# Nanobody substitutions against ribosomal protein uL22

The target is large ribosomal subunit protein uL22 from Fokinia.

Target sequence: MQNKIAVAKSAPIKTSAFKASLVLSLVRGLDVHAALLQLQFSRKKIAYDVHKLVRSAIANAEHNCNMDVDRLYISKILVNHAFYLKRFMPRAKGRANRIMKPFSRICLELSERQI

Starting nanobody, numbered sequentially along the chain: QVQLQESGGGLEQAGDSLRLSCAASGLSARRYSSGWFRQAPGKEREFVAYISASTGRTYYTNSVKGRFTISRDNAKNTVYLQMNSLKPEDTAVYYCARKRPGSYIIYEEYYDYWGQGTQVTVSS

Here is the predicted structure of the unmutated complex.
């Protein structure tokens, strides 16, 4: 039998890859139930986006891969830069007037734990 | 016909222990996972604990970790909630519930069958 995985990918999220990776490290490798509990009680804004992504991956696992949700864990979670949104203040000069807002994409994989 | 019956609720002092039981009939103990929820006066019902029928793994809301333990006895089709180091904040009606695997464990709308509830009161 092939090892099944369920994948979910986010739309761009307003966060740096570094800030996102700190939150993702808290849930990497956890059972999906444990991960959702951790994210539910996090005060970080990105935790909402990750919680939503995990729920989407669970839905894929149930409906598309016929996986047992009670065995699911986050086997892989990756963040990549998507783009920067540049802002300039024409009235002011100097480096403080340049604002770069990073956006990142998160890709998450769920696998079943083997017996 | 599915029936869930909670028992073991009562009045306790802070720091004491209490064990709740939930006996089920009309359900397969191996096909339905078990959860405990509680509802304090004036509050919405909230998740407390879950035990998976397929893996036996347990999960808890943060406020009860280290104090409460969910367990099961498949032969009796009964689920337990051992509540240690009770606090006044634990005062609530406690409900047991059953769900099929493959749904979110903290959301009450994913649970198919519910007991009537048992009152737990913890005084300081």
């Amino acid at each position: 039998m092939q090892n099944k995985i369920a994948v979910a990918k986010s739309a761009p999220i307003k966060t740096s890859a570094f800030k996102a990776s700190l939150v993702l490290s808290l849930v990497r490798g956890l059972d999906v139930h444990a991960a959702l509990l951790q994210l539910q009680f996090s005060r970080k804004k990105i935790a909402y986006d990750v919680h939503k992504l995990v729920r989407s991956a669970i839905a894929n696992a149930e409906h598309n891969c016929n996986m047992d949700v009670d065995r699911l864990y986050i086997s892989k979670i990756l963040v990549n830069h998507a783009f920067y949104l540049k802002r300039f203040m024409p009235r002011a000069k100097g480096r403080a007037n340049r604002i770069m807002k990073p956006f990142s994409r998160i890709c998450l994989e769920l696998s079943e734990r083997q017996i | 016909q599915v029936q869930l019956q909670e028992s073991g609720g009562g009045l306790e002092q802070a720091g004491d222990s209490l064990r709740l039981s939930c006996a089920a009939s009309g359900l397969s103990a191996r096909r339905y996972s078990s959860g405990w929820f509680r509802q304090a006066p004036g509050k919405e019902r909230e998740f407390v604990a879950y035990i998976s029928a397929s893996t036996g793994r347990t999960y808890y809301t943060n406020s009860v970790k280290g104090r409460f333990t969910i367990s099961r006895d498949n032969a009796k089709n009964t689920v337990y909630l051992q509540m240690n180091s009770l606090k006044p904040e634990d005062t609530a009606v406690y409900y047991c519930a059953r769900k099929r695997p493959g749904s979110y464990i903290i959301y009450e709308e994913y649970y198919d069958y519910w007991g009537q509830g048992t009152q737990v009161t913890v005084s300081s």

All structures and binding effects here are computed predictions, not measurements.

## 1. Y50F, S52A, T55G and Y59F

Q: In the binder's CDR2, Tyr50 and Ser52 hydrogen-bond to the target's Asp70, Thr55 rests against its Asp70 and Arg71, and Tyr59 hydrogen-bonds to its Asp31. How would these substitutions change engagement?

A: They greatly weaken predicted engagement, so the starting design remains the parent. No reliable pose emerges. Each substitution removes a hydroxyl, probably depriving the target's aspartates of donors.

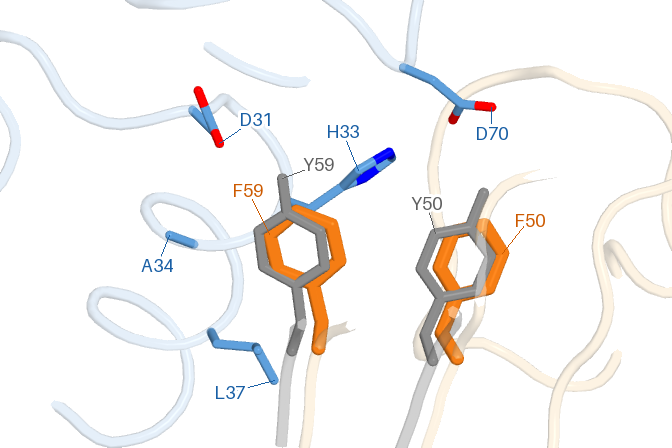
Y59F and Y50F near the target's Asp31, His33 and Asp70, with old side chains gray, new ones orange and target residues blue. These views use one predicted model apiece and draw its polar contacts as dashes; the text follows the consensus of the predictions, so the two can differ.

## 2. I106L

Q: The binder's Ile106, in CDR3, lies against the target's Leu37. Which binds more strongly, I106L or the parent?

A: Neither; they look equivalent in prediction, and the parent stays. Leucine keeps the contact, suggesting that either aliphatic shape suits this hydrophobic spot.

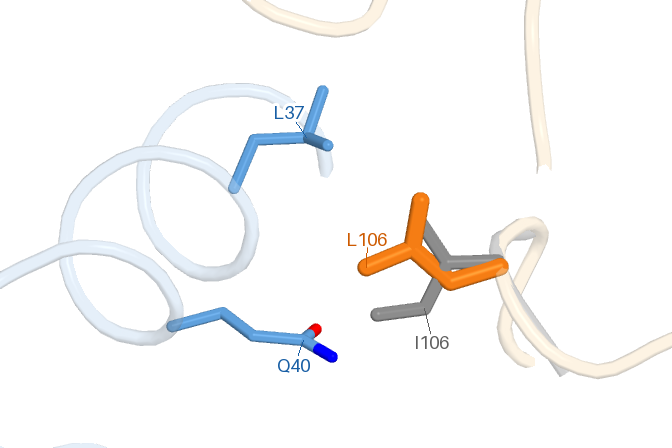
I106L near the target's Leu37 and Gln40.

## 3. S33K and Y59T

Q: The binder's Ser33, in CDR1, hydrogen-bonds to the target's Asp70, while Tyr59 bonds to its Asp31 and covers its His33 and Ala34. Is this variant a weaker or stronger partner?

A: Much weaker, the prediction indicates, so it is dropped. Its placement is uncertain. Lysine may be too long despite its complementary charge, or threonine too short to replace the ring.

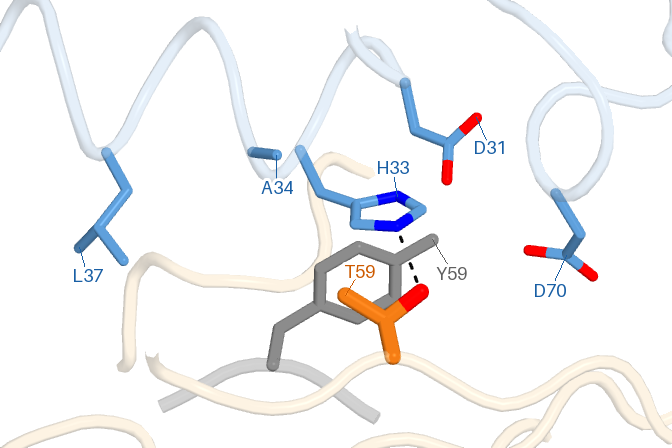
Y59T near the target's Asp31, His33 and Ala34.

## 4. R30S

Q: The binder's Arg30, in CDR1, makes no lasting target contact. Could R30S tighten the hold?

A: No, the predicted hold stays similar, and Arg30 is retained. Serine makes no lasting contact either, which probably explains the indifference.

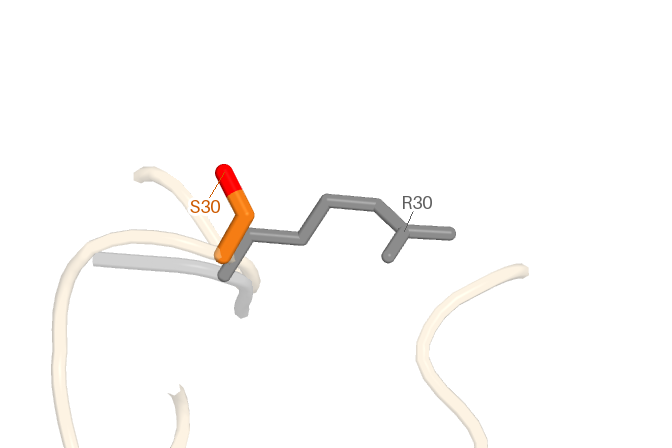
R30S, with no target residue close enough to draw.

## 5. K99I, P101S, S103R and I106L

Q: In the binder's CDR3, Lys99 has no steady contact, Pro101 grazes the target's Asp68 and Asp70, Ser103 brushes its His33, Glu62 and Val69, and Ile106 meets its Leu37. How would these substitutions change engagement?

A: They strengthen predicted engagement, and the variant becomes the parent. Ser101 hydrogen-bonds to the target's Glu62, and Arg103 forms a salt bridge with it. Leu106 touches the target's Leu36 and Leu37, the binder's Gly102 backbone bonds to the target's His33, and Ile99 stays unengaged. Since I106L alone is neutral, pairing with the acidic Glu62 is a plausible explanation, though it is not tested separately.

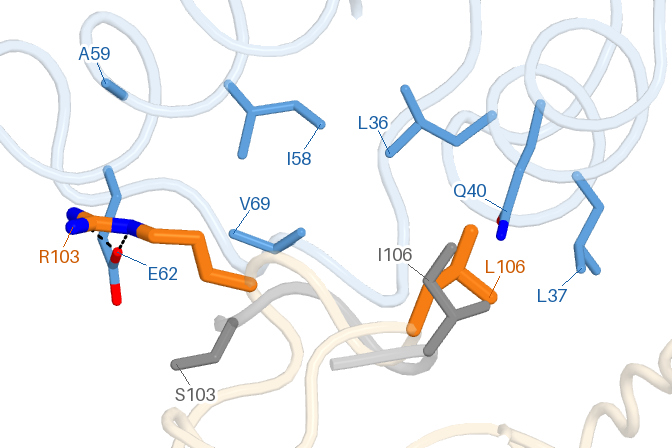
S103R and I106L near the target's Glu62, Leu36 and Leu37.

## 6. S28D

Q: The binder's Ser28, in CDR1, has no steady contact with the target. Which binds more strongly, S28D or the parent?

A: The variant is predicted to be stronger and becomes the parent. The contacts do not explain why: Asp28 gains none, and the binder's Gly102 loses its bond to the target's His33.

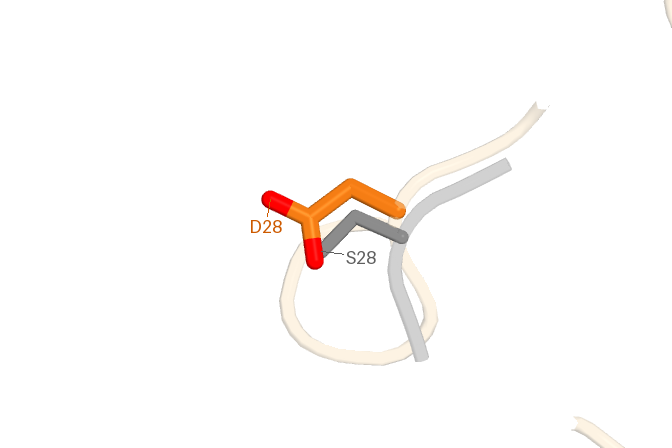
S28D, with no target residue within drawing range.

## 7. S54V, S101V, R103S and Y104R

Q: The binder's Ser54 hydrogen-bonds to the target's Asp68, Ser101 and Arg103 engage its Glu62, and Tyr104 lies against its Arg55 and Ile58, bonding to the former's backbone. Is this variant a weaker or stronger partner?

A: Far weaker, by prediction, so the parent stands. No trustworthy pose is found. Lost partners for the target's acids and a new positive charge near its Arg55 could all contribute.

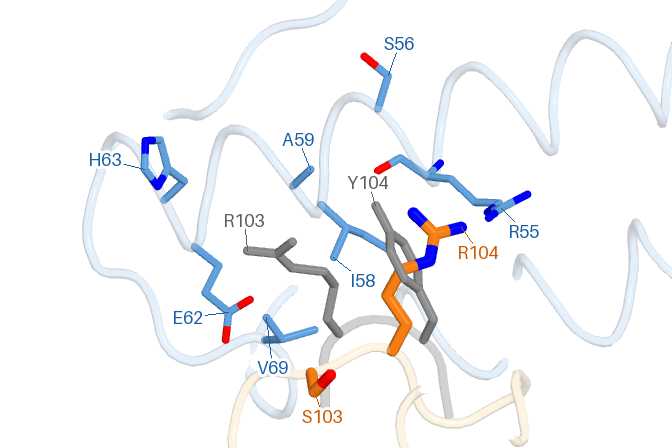
Y104R and R103S laid onto the parent's pose, near the target's Arg55, Ile58 and Glu62.

## 8. A29S and Y107G

Q: The binder's Ala29, in CDR1, makes no lasting contact, while Tyr107, in CDR3, leans on the target's His51. Could these substitutions tighten the hold?

A: Yes, a tighter hold is predicted, and both are carried forward. Neither new residue steadily touches the target, but the binder's Tyr110 gains a hydrogen bond to the target's Arg55. Removing the ring may let CDR3 settle differently, although the substitutions' effects cannot be separated.

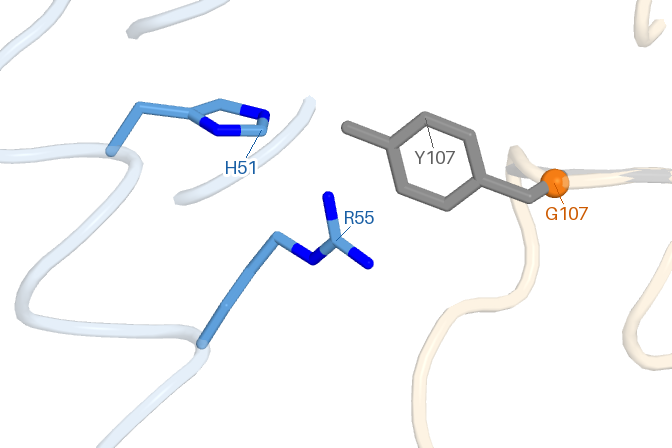
Y107G near the target's His51 and Arg55.

## 9. S52E, R57S, Y59M and I105V

Q: The binder's Ser52 bonds to the target's Asp70, Arg57 and Tyr59 engage its Asp31 through a salt bridge and a hydrogen bond, and Ile105 touches its His33. How would these substitutions change engagement?

A: Predicted engagement falls sharply, and the parent is kept. The model cannot place the variant confidently. Glutamate may repel the target's Asp70, while its Asp31 probably loses both partners.

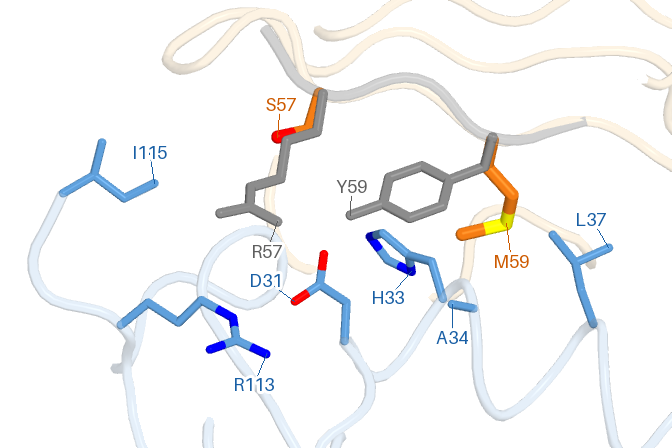
Y59M and R57S laid onto the parent's pose, near the target's Asp31, His33 and Arg113.

## 10. Y59F

Q: The binder's Tyr59 hydrogen-bonds to the target's Asp31 and spreads across its Asp31, His33 and Ala34. Which binds more strongly, Y59F or the parent?

A: The parent is predicted to bind more strongly and stays. Phenylalanine covers the same residues but cannot make the hydrogen bond, which points to the hydroxyl itself as useful.

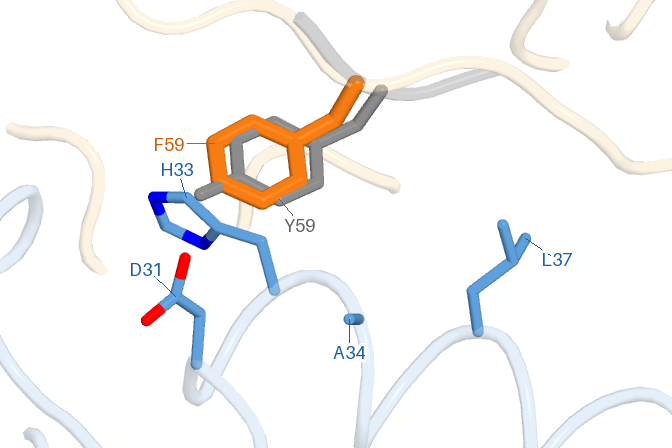
Y59F near the target's Asp31, His33 and Ala34.

## 11. Y50F and I105Y

Q: The binder's Tyr50 hydrogen-bonds to the target's Asp70, and both Tyr50 and Ile105 touch its His33. Is this variant a weaker or stronger partner?

A: It is predicted to be much weaker and is set aside. No dependable pose results. The missing hydroxyl, crowding by the new ring, or both may be responsible.

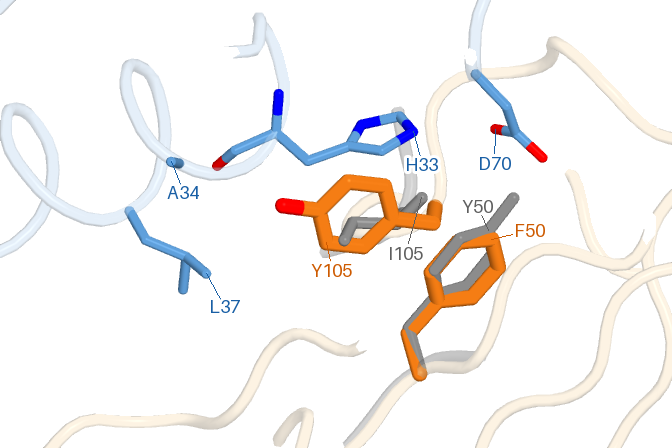
Y50F and I105Y laid onto the parent's pose, near the target's His33 and Asp70.

## 12. S52T, G102R, I105P and Y110I

Q: The binder's Ser52 bonds to the target's Asp70, Gly102 skims its His33, Val69 and Asp70, Ile105 meets its His33, and Tyr110 bonds to its Arg55. Could these substitutions tighten the hold?

A: No, the predicted hold is far looser, leaving the parent in place. The binding geometry is unresolved. Arginine may not fit where glycine sits, proline may distort CDR3, and isoleucine cannot replace tyrosine's hydrogen bond.

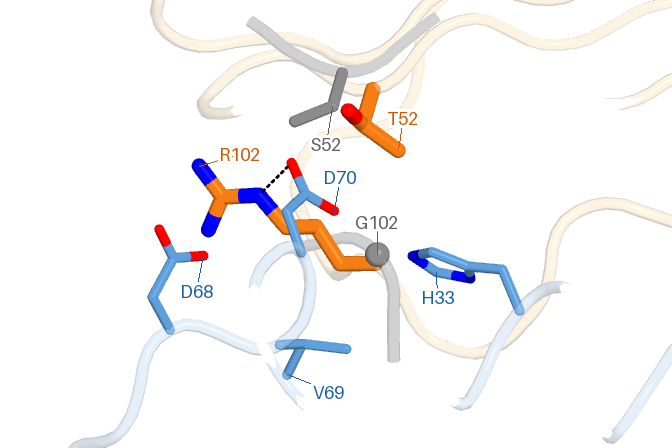
G102R and S52T near the target's His33, Val69 and Asp70.

## 13. Y104R

Q: The binder's Tyr104 now nestles against the target's Leu36, His51 and Arg55. How would Y104R change engagement?

A: It severely weakens predicted engagement, so tyrosine stays. No convincing pose remains. The ring probably suits this partly hydrophobic, partly basic helical surface, where arginine would face a like charge. This substitution could by itself account for the loss in variant 7.

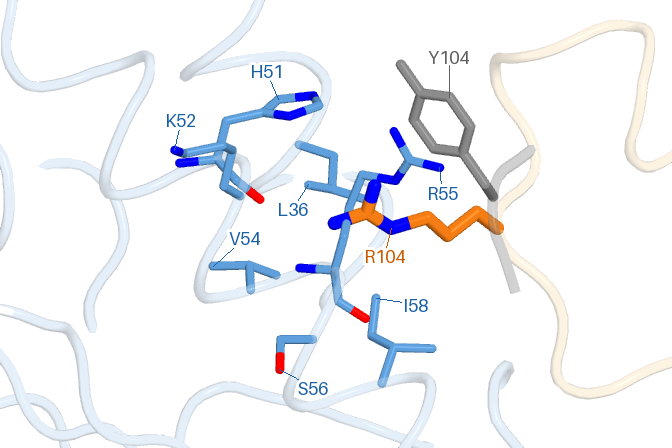
Y104R laid onto the parent's pose, near the target's Leu36, His51 and Arg55.

## 14. Y50A, S52G, R57Y and Y59H

Q: The binder's Tyr50 and Ser52 bond to the target's Asp70, while Arg57 and Tyr59 hold its Asp31. Which binds more strongly, this variant or the parent?

A: The parent, by a wide predicted margin, so it is retained. The variant has no reliable placement, probably because it disturbs the partners of both aspartates at once.

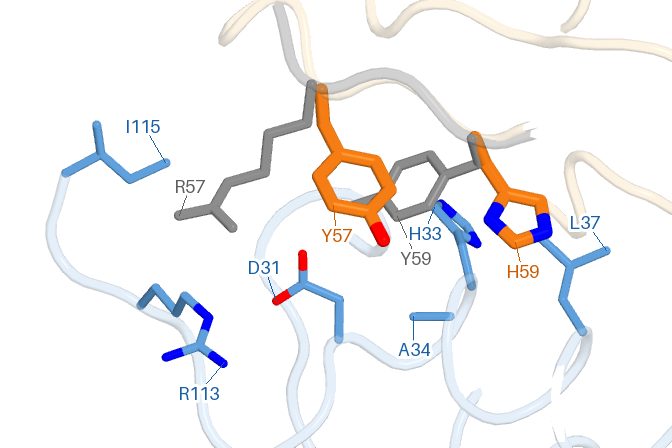
R57Y and Y59H laid onto the parent's pose, near the target's Asp31, His33 and Arg113.

## 15. S33N and S52V

Q: The binder's Ser33 and Ser52 both hydrogen-bond to the target's Asp70. Is this variant a weaker or stronger partner?

A: Much weaker, the model suggests, and it is not kept. Asn33 preserves its bond, but Val52 only touches the aspartate. The binder's Tyr50 loses its contacts with the target's His33 and Asp70, while Tyr104 gains a bond to the target's His51. Larger side chains seem to disrupt the close cluster of donors around the aspartate.

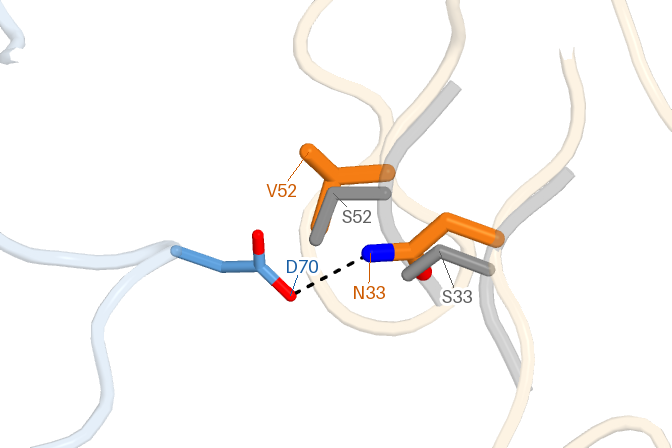
S52V and S33N near the target's Asp70.

## 16. S33A, S54D, L106F and Y110K

Q: The binder's Ser33, Ser54 and Tyr110 hydrogen-bond to the target's Asp70, Asp68 and Arg55 respectively, and Leu106 touches its Leu37 and Gln40. Could these substitutions tighten the hold?

A: No, a looser hold is predicted, and the parent stays. The pose shifts and those hydrogen bonds vanish. Asp54 sits near the like charges of the target's Asp68 and Asp70, Lys110 only grazes its Glu62, and Phe106 meets its His33, Leu36 and Leu37. The binder's Phe47 and Tyr50 lose packing, while Tyr59 reaches the target's Leu37 and Gly102 forms backbone bonds with the target's Val69 and Asp70. These gains apparently fail to offset the losses and repulsion.

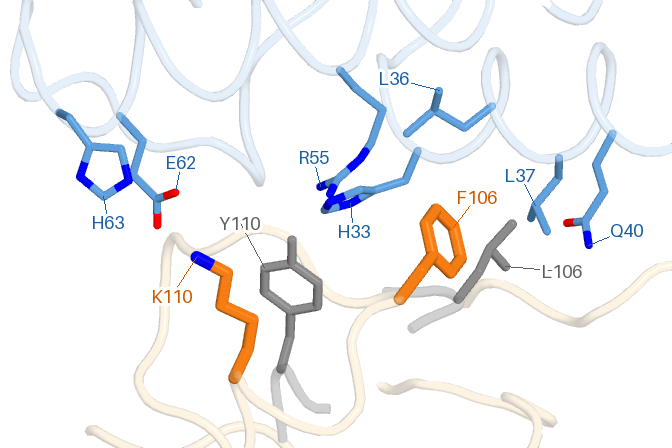
L106F and Y110K near the target's Leu36, Leu37, Arg55 and Glu62.

## 17. S54A, G102N, R103P and Y104M

Q: The binder's Ser54 bonds to the target's Asp68, Gly102 brushes its surface around Val69, Arg103 pairs with its Glu62, and Tyr104 covers its Leu36, His51 and Arg55. How would these substitutions change engagement?

A: They greatly weaken predicted engagement and are discarded. No pose is credible. Losing a hydroxyl, a salt bridge and an aromatic ring together could explain this, but no single cause is isolated.

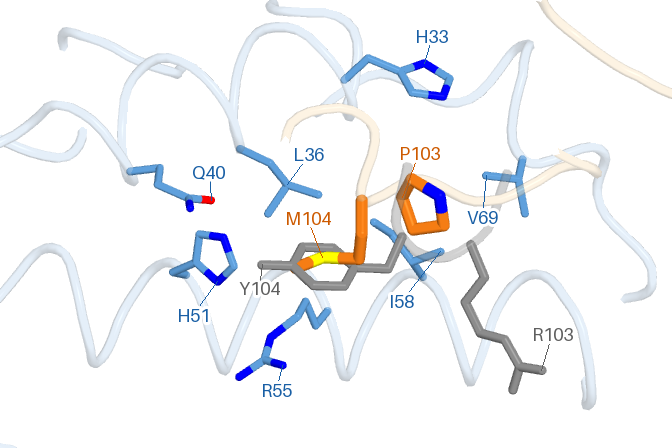
Y104M and R103P near the target's Leu36, His51 and Arg55.

## 18. S54Y

Q: The binder's Ser54, in CDR2, hydrogen-bonds to the target's Asp68. Which binds more strongly, S54Y or the parent?

A: The parent is predicted to bind far more strongly, so serine stays. The variant cannot be docked with confidence. Tyrosine retains a hydroxyl but carries it on a long, bulky side chain, suggesting that this site needs a small donor.

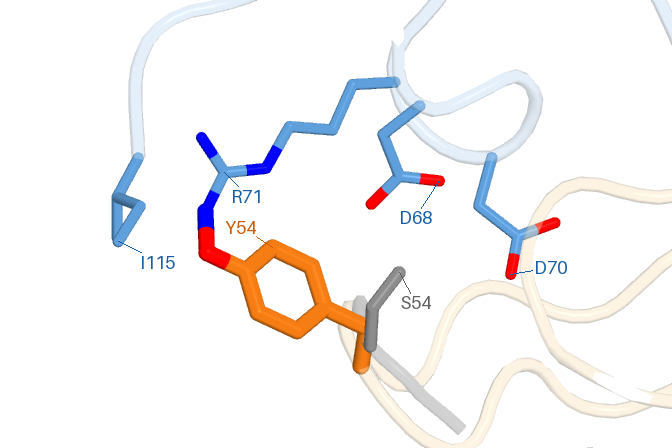
S54Y near the target's Asp68, Asp70 and Arg71.

## The best design and what the target wants

Variant 8 is the best overall, carrying S28D, A29S, K99I, P101S, S103R, I106L and Y107G. It is predicted to bind far better than the start, with a confidently modelled interface.

Final sequence: QVQLQESGGGLEQAGDSLRLSCAASGLDSRRYSSGWFRQAPGKEREFVAYISASTGRTYYTNSVKGRFTISRDNAKNTVYLQMNSLKPEDTAVYYCARIRSGRYILGEEYYDYWGQGTQVTVSS

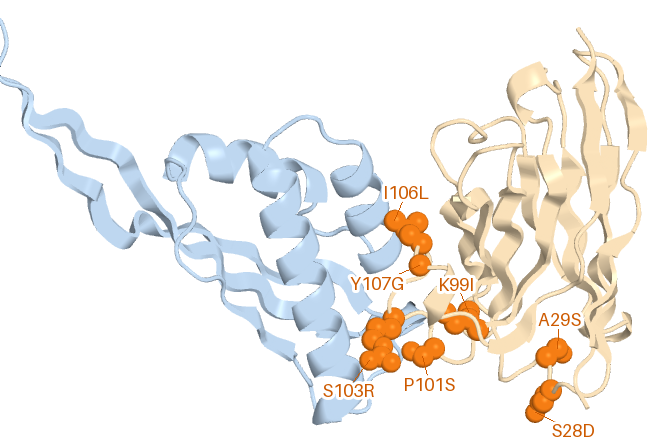
The final complex, with the target pale blue, the binder pale orange and side chains that differ from the start as orange spheres.

The predictions favor well-fitted donors and positive charges facing the target's acids. The binder's Ser33, Tyr50 and Ser52 surround the target's Asp70. Ser54 serves its Asp68, Arg57 and Tyr59 its Asp31, and Ser101 and Arg103 its Glu62. Single substitutions support a small donor at binder position 54 and a hydroxyl-bearing ring at 59; the other assignments rest on contacts and combined substitutions.

Against the target's helices, the predictions favor the binder's Tyr104 beside the target's Leu36, His51 and Arg55, and either leucine or isoleucine at binder position 106 against the target's Leu37. The binder's Phe47, Ile105 and Tyr110 add contacts with the target's Leu37, His33 and Arg55 respectively, while a ring at binder position 107 appears dispensable.

The predictions disfavor stripping hydroxyls from CDR2, enlarging its serines, placing acids beside the target's aspartates, and putting arginine at binder position 104.